Tuning a nanobody against a zinc-binding protein from Bacteroidia

The target is a zinc-binding protein from Bacteroidia, or possibly one domain of it: MEAKLSGCDKKSVKVVFACSGTADVGELSDLVARKLQKKMKVQMKCLASVGAGVPEMIDSIRGAKILVIDGCSKDCGKLILCKNEISDFTHLRLTELGYTKGATLADAHNVDAVYEVASALL

The starting nanobody, numbered sequentially rather than by an antibody scheme, is: QVQLVESGGGLVQAGGSLRLSCAVSGRTSNIFLSGWFRQAPGKEREFVATIIGRPGLTLYADSVKGRFTISRDTAKNMVFLQMNSLKIEDTALYYCAVSTTVDPRGLFRPEGYDYWGQGTQVTVSS

Structure prediction before any mutation:
């Protein structure tokens, strides 16, 4: 059923996932994703639902513009999407922006800095 | 010690295309941030595009999104800027810049980049 969305809306939906783990860079990724949803027309979706293979979640993001934010090189968010055969996404790893696991404040200053980068990717 | 040399600038009519090249030499193994800036007469140097890390995350100024494409050939230590649908306001001296460090607060600012080329002039005529 292709035409359920409003005819005036964009045909693509913008979605963000954050791998929020317990590490400081995971907290930063989570807060950035929440800011994206709050300040932009972007939906933060549940990464756990993708990991569990929930069909309606997988169907809902098919064809969307997807940003995946991972805190470190473990790339859990990226791997979860790839495991579920979703490969068309932009991946942002916070440690490649110069943040260090175990030495990163998830404060407003760093959230704002990463938000600027993330918003430019969408 | 990193040296950058830009090329590919010139005179082009509005709506045309140019491809800028930046040859990067010296200690290139730690370069993770490569970008393009431009400076029009009487204006501050402004961000155009950057590419971060490997395989490469690209970011663009709003004024060039959809028209310009940054790319990189790491085997040849080259950075490129493909400029399509050029406008008169794109006229500027274009600089290539790189850094061995990444500061998210500096990605869109000249202060975030350690090494600079001399620039190549792009002039767009109507």
């Amino acid at each position: 059923m292709e035409a359920k969305l409003s005819g005036c809306d964009k045909k693509s939906v913008k979605v963000v996932f954050a791998c929020s783990g317990t590490a400081d860079v995971g907290e930063l990724s989570d807060l950035v994703a929440r800011k994206l949803q709050k300040k932009m027309k972007v939906q933060m979706k549940c990464l756990a639902s993708v990991g569990a293979g929930v069909p309606e979640m997988i169907d809902s993001i098919r064809g969307a513009k997807i940003l995946v934010i991972d805190g470190c090189s473990k790339d859990c968010g990226k791997l979860i999407l790839c495991k579920n055969e979703i490969s068309d996404f932009t991946h942002l790893r916070l440690t490649e922006l110069g943040y260090t696991k175990g030495a990163t404040l998830a404060d407003a200053h760093n959230v704002d800095a990463v938000y600027e980068v993330a918003s430019a990717l969408l | 010690q990193v040296q950058l040399v830009e090329s590919g600038g010139g005179l082009v009519q509005a709506g045309g295309s140019l491809r800028l090249s930046c040859a990067v030499s010296g200690r290139t193994s730690n370069i993770f941030l490569s970008g393009w800036f431009r400076q029009a007469p009487g204006k501050e140097r402004e961000f155009v595009a950057t590419i971060i890390g490997r395989p490469g995350l690209t970011l663009y100024a709003d004024s060039v999104k959809g028209r310009f494409t940054i790319s990189r050939d790491t085997a040849k230590n080259m950075v490129f800027l493909q400029m399509n649908s050029l406008k008169i306001e794109d006229t500027a001296l274009y600089y290539c810049a790189v850094s061995t460090t990444v500061d998210p607060r500096g990605l869109f600012r000249p202060e975030g980049y350690d090494y600079w080329g001399q620039g190549t002039q792009v002039t767009v005529s109507s």

All structures and outcomes here are computed predictions, not laboratory measurements.

What does Leu59→Phe, in the nanobody's CDR2 loop, do to binding?

Prediction: The mutant is a poorer predicted binder, so the starting design remains the parent sequence. Leu59 rests against a hydrophobic helix face formed by target Val117, Ala120 and Leu121. Phenylalanine is also hydrophobic, but the mutant cannot be placed reliably on the target, so no new contacts explain the loss.

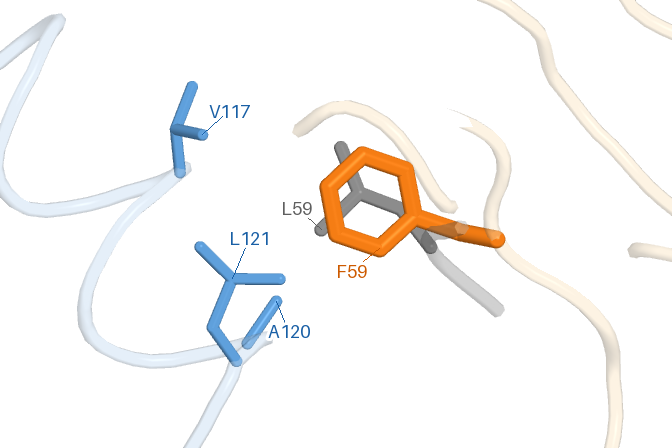
Leu59→Phe beside target Val117, Ala120 and Leu121, with the old side chain gray, the new one orange and target residues blue. Throughout, dashed lines are the polar contacts of just the one model drawn; the text counts only contacts that most of the models share.

How does Val102→Trp + Arg105→Ser, in CDR3, fare?

Prediction: The pair is predicted to diminish binding. Val102 touches target Leu97, while Arg105 hydrogen-bonds to target His109 and lies against it and Ala113. The mutant finds no dependable binding position. Tryptophan's bulk or serine's short reach could be responsible.

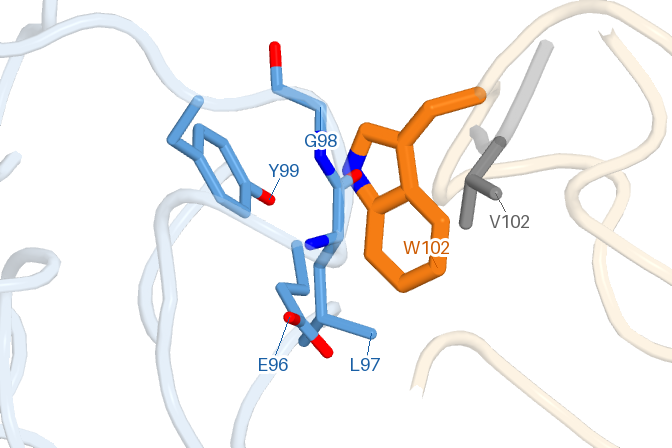
Val102→Trp, laid onto the parent's pose, near target Glu96, Leu97, Gly98 and Tyr99.

What happens with Leu57→Phe in CDR2?

Prediction: This mutant is expected to be a weaker binder. Leu57 meets target Leu121, whereas the placement with phenylalanine is uncertain. A branched aliphatic side chain may fit here more easily than a flat ring.

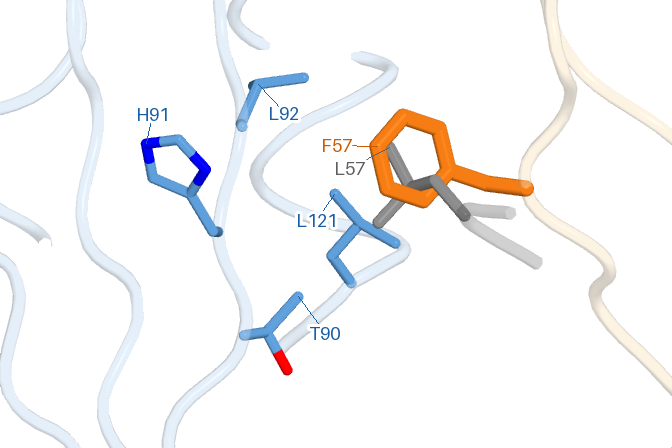
Leu57→Phe near target Thr90, His91, Leu92 and Leu121.

How does Ile52→Leu + Arg54→Ser, also in CDR2, compare with the parent sequence?

Prediction: It is a better predicted binder and becomes the parent sequence. Before and after, position 52 only grazes target Glu96 and Leu97, and position 54 only grazes Glu96. Elsewhere, nanobody Phe108 gains contact with target Val117. The loops may settle more comfortably, but the local contacts do not explain the gain, and neither replacement can be credited alone.

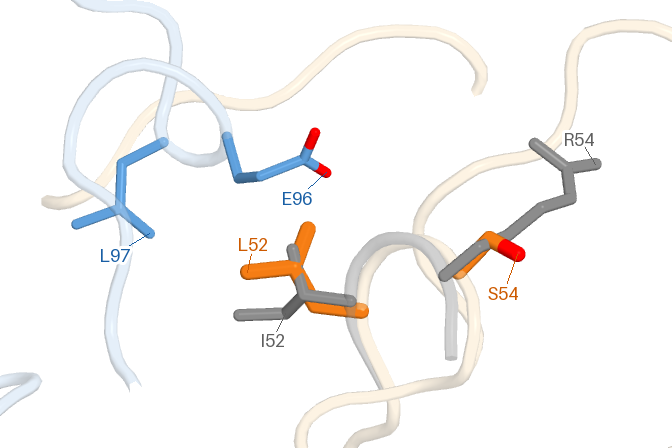
Ile52→Leu + Arg54→Ser beside target Glu96 and Leu97.

What follows from Ser54→Arg + Thr58→Pro in the same loop?

Prediction: The mutant is expected to be a much weaker binder, and Ser54 stays. In the parent, Ser54 lightly brushes target Glu96 and Thr58 brushes target Leu121; the mutant has no trustworthy pose. Proline may distort the loop's backbone, though its effect cannot be separated from the return of arginine.

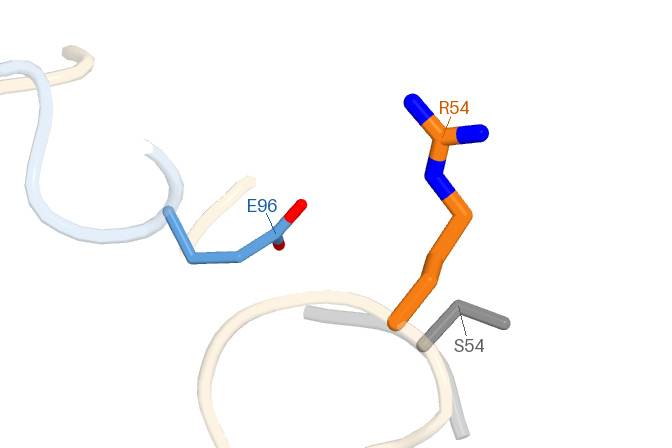
Ser54→Arg, laid onto the parent's pose, next to target Glu96.

What is the effect of Pro104→Met in CDR3?

Prediction: It is predicted to diminish binding sharply. Pro104 nestles among target Leu97, Tyr99 and Ala113, and with methionine no convincing complex emerges. The compact ring probably both fits this spot and restrains the loop, which a long, flexible side chain would not do.

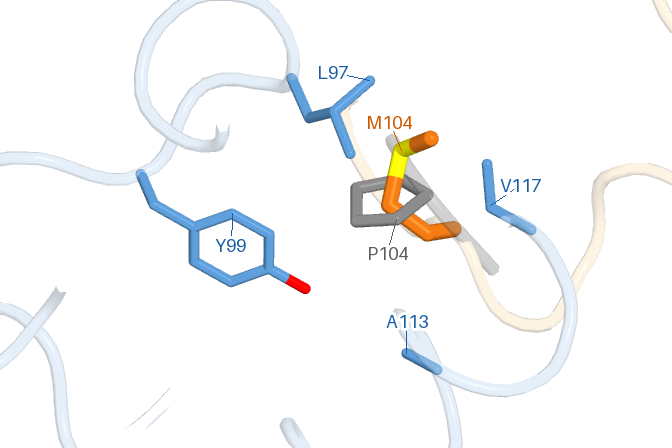
Pro104→Met among target Leu97, Tyr99, Ala113 and Val117.

Does Arg109→Gly, further along CDR3, change anything?

Prediction: The result is a poorer predicted binder. Arg109 makes only glancing contact with target Glu116, and glycine has no consistent contact with the target. Losing a positive charge near the glutamate, or loosening the backbone, might matter, but so faint a contact leaves the cause open.

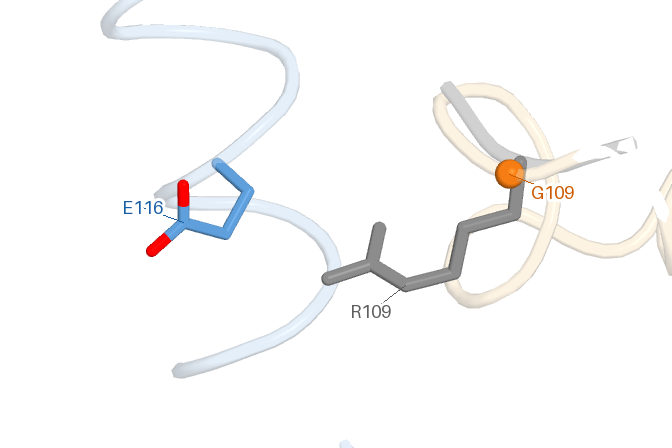
Arg109→Gly near target Glu116.

What about Thr58→Ile + Pro104→Tyr, which alters both CDR2 and CDR3?

Prediction: This is a far poorer predicted binder. Thr58 sits at the fringe of target Leu121, Pro104 sits against target Leu97, Tyr99 and Ala113, and the mutant's contacts cannot be assigned with confidence. The result is consistent with a need for Pro104, although isoleucine may contribute.

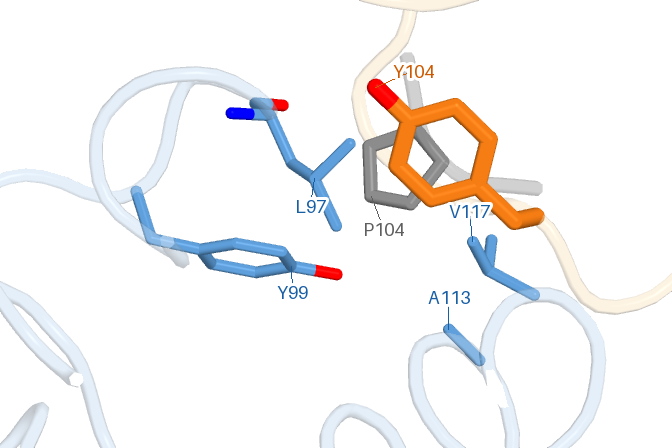
Pro104→Tyr among target Leu97, Tyr99, Ala113 and Val117.

How does the nanobody respond to Val102→Phe in CDR3?

Prediction: The replacement is predicted to diminish binding greatly. Valine lies against target Leu97, while the mutant has no well-defined position on the target. This single change suggests that the site has little room for an aromatic ring, in keeping with the earlier pair containing Trp102.

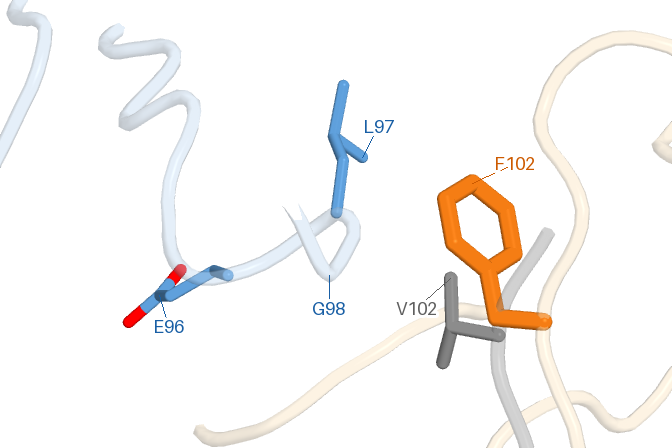
Val102→Phe beside target Glu96, Leu97 and Gly98.

What does Pro55→Glu do in CDR2?

Prediction: It is predicted to boost binding greatly and joins the parent sequence. Pro55 has no lasting contact with the target. Glu55 forms a salt bridge with target Lys78, and both hydrogen-bonds to and leans on target His91. Nanobody Ser54 now also hydrogen-bonds to target Glu96, including through backbone. The new carboxylate lies close to the like-charged target Asp75, but the polar gains apparently outweigh that repulsion.

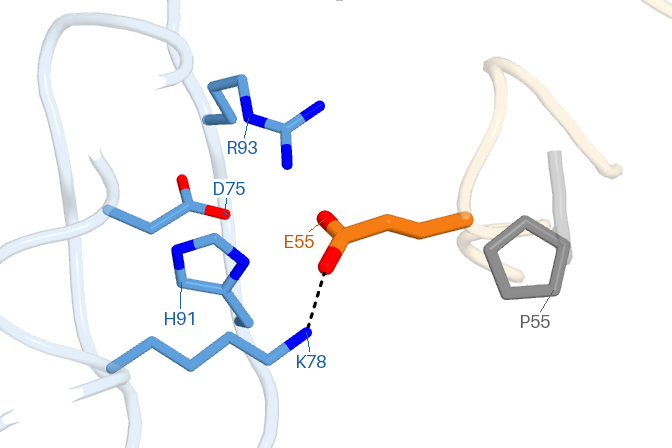
Pro55→Glu with target Asp75, Lys78, His91 and Arg93.

Where does Leu59→Trp, in CDR2, take the design?

Prediction: The mutant is expected to be a stronger binder and is carried forward. Trp59 keeps leucine's contacts with target Val117, Ala120 and Leu121, reaches target Leu92, and hydrogen-bonds to the Val117 backbone. Nanobody Leu57 gains contact with Leu92 too. In exchange, the nanobody loses the packing of Glu55 against target His91 and of Phe108 against target Glu116, along with a hydrogen bond from its Lys65 to the backbone of target Ala120.

Since phenylalanine fares worse than leucine here, aromatic bulk alone is an unlikely explanation. The indole NH, which phenylalanine lacks, may make the difference, although the two mutants come from different parent sequences.

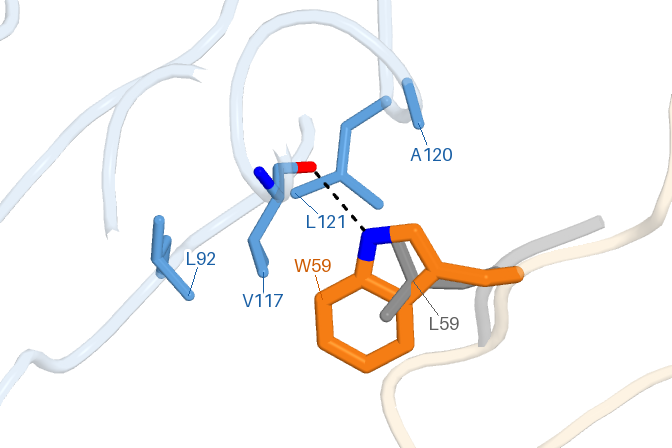
Leu59→Trp beside target Leu92, Val117, Ala120 and Leu121.

What comes of Thr58→Phe + Asp103→Leu, in CDR2 and CDR3 respectively?

Prediction: Together they make a far poorer predicted binder. Thr58 and Asp103 only skim target Leu121 and Leu97, respectively, and the mutant yields no reliable arrangement. These marginal contacts do not explain the drop; either polar residue might help to shape its loop.

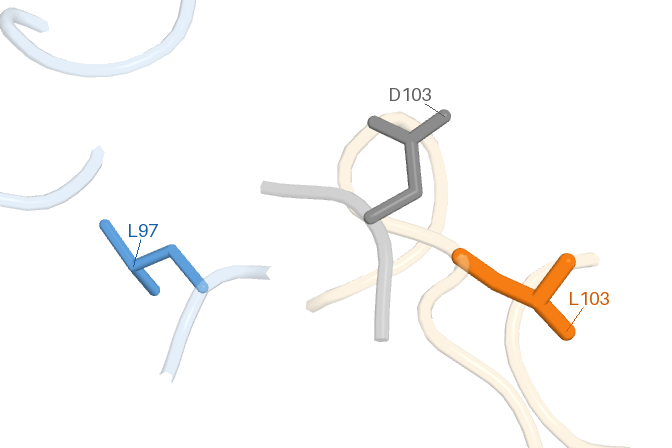
Asp103→Leu, laid onto the parent's pose, near target Leu97.

How does Glu55→Asn in CDR2 turn out?

Prediction: This mutant is expected to be a much weaker binder, so Glu55 is retained. The salt bridge to target Lys78 and the hydrogen bond to His91 disappear, the nanobody shifts, and Asn55 hydrogen-bonds to target Glu116 instead. Nanobody Ser54 loses its bonding to target Glu96, and Leu57 leaves target Leu121. A neutral amide avoids repulsion from target Asp75, yet glutamate's charge, reach or both seem to hold the loop in place.

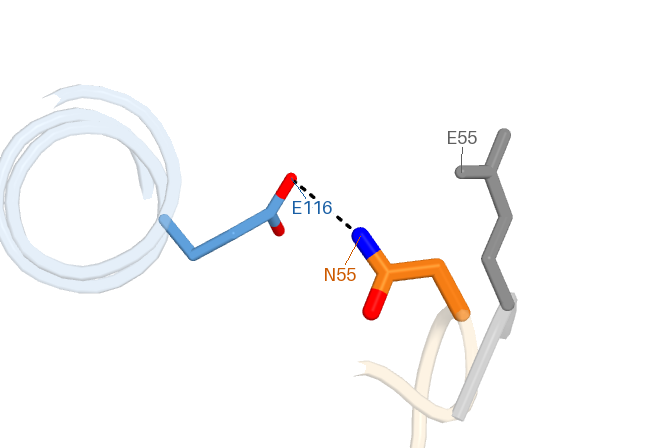
Glu55→Asn and target Glu116, with the parent laid onto the new pose.

What does Leu57→Val in CDR2 mean for binding?

Prediction: It is predicted to diminish binding severely. Leu57 lies against target Leu92 and Leu121, and with valine the complex becomes uncertain. Valine may be too short to reach them. Because the larger phenylalanine also loses ground, leucine's particular shape seems to count for more than hydrophobicity alone.

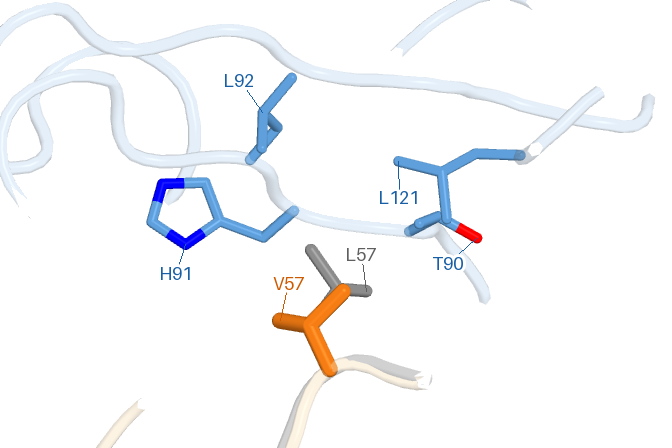
Leu57→Val, laid onto the parent's pose, near target Thr90, His91, Leu92 and Leu121.

What is the result of Leu107→Trp in CDR3?

Prediction: The mutant is a far poorer predicted binder. Both side chains contact target Leu97 and Val117, and the mutant even engages target Glu116, through Phe108 packing and an Arg109 salt bridge. In CDR2, however, Glu55 parts from target Lys78 and Asp75, and the backbone hydrogen bond between Ser54 and target Glu96 is lost. The larger ring may favor CDR3 contacts at the expense of more valuable ones in CDR2.

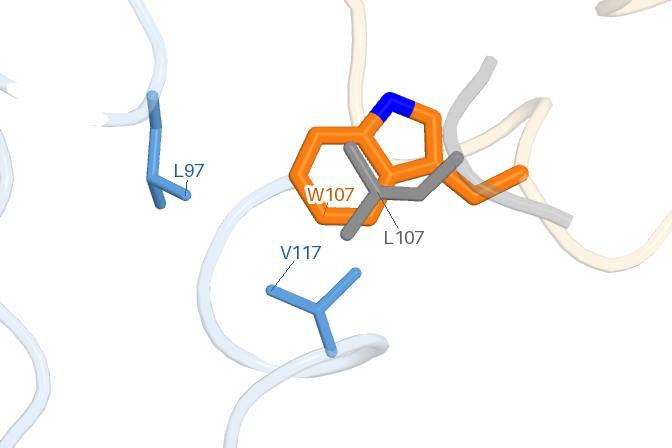
Leu107→Trp beside target Leu97 and Val117.

The best design overall carries Ile52→Leu + Arg54→Ser + Pro55→Glu + Leu59→Trp. It is a far better predicted binder than the starting nanobody, and its interface is modelled with confidence. Its sequence is: QVQLVESGGGLVQAGGSLRLSCAVSGRTSNIFLSGWFRQAPGKEREFVATILGSEGLTWYADSVKGRFTISRDTAKNMVFLQMNSLKIEDTALYYCAVSTTVDPRGLFRPEGYDYWGQGTQVTVSS

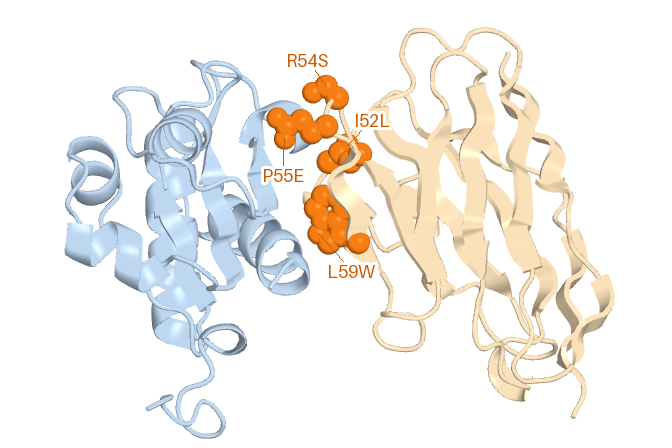
The whole final complex, with the target pale blue, the nanobody pale orange and the side chains that differ from the start as orange spheres.

Against this target, the predictions favor a CDR2 that combines polar anchoring with hydrophobic fit. Glutamate at nanobody position 55 pairs with target Lys78 and His91, while a small, polar serine at 54 hydrogen-bonds to target Glu96. Leucine at 57 and tryptophan at 59 together cover target Leu92, Val117, Ala120 and Leu121, with the tryptophan also bonding to the target's backbone.

In CDR3, they favor keeping the aliphatic Val102, Pro104 and Leu107 around target Leu97, the aromatic Phe108 against target Val117 and Ala120, and the long, hydrogen-bonding Arg105 at target His109, though Arg105 is never replaced alone.

They disfavor aromatic rings at nanobody positions 57, 102 and 107, phenylalanine at 59, valine at 57, asparagine at 55, glycine at 109, and larger residues in place of Pro104. Every mutant that replaces Thr58 is also a far poorer predicted binder, but always with another replacement alongside, so keeping that threonine is only a precaution.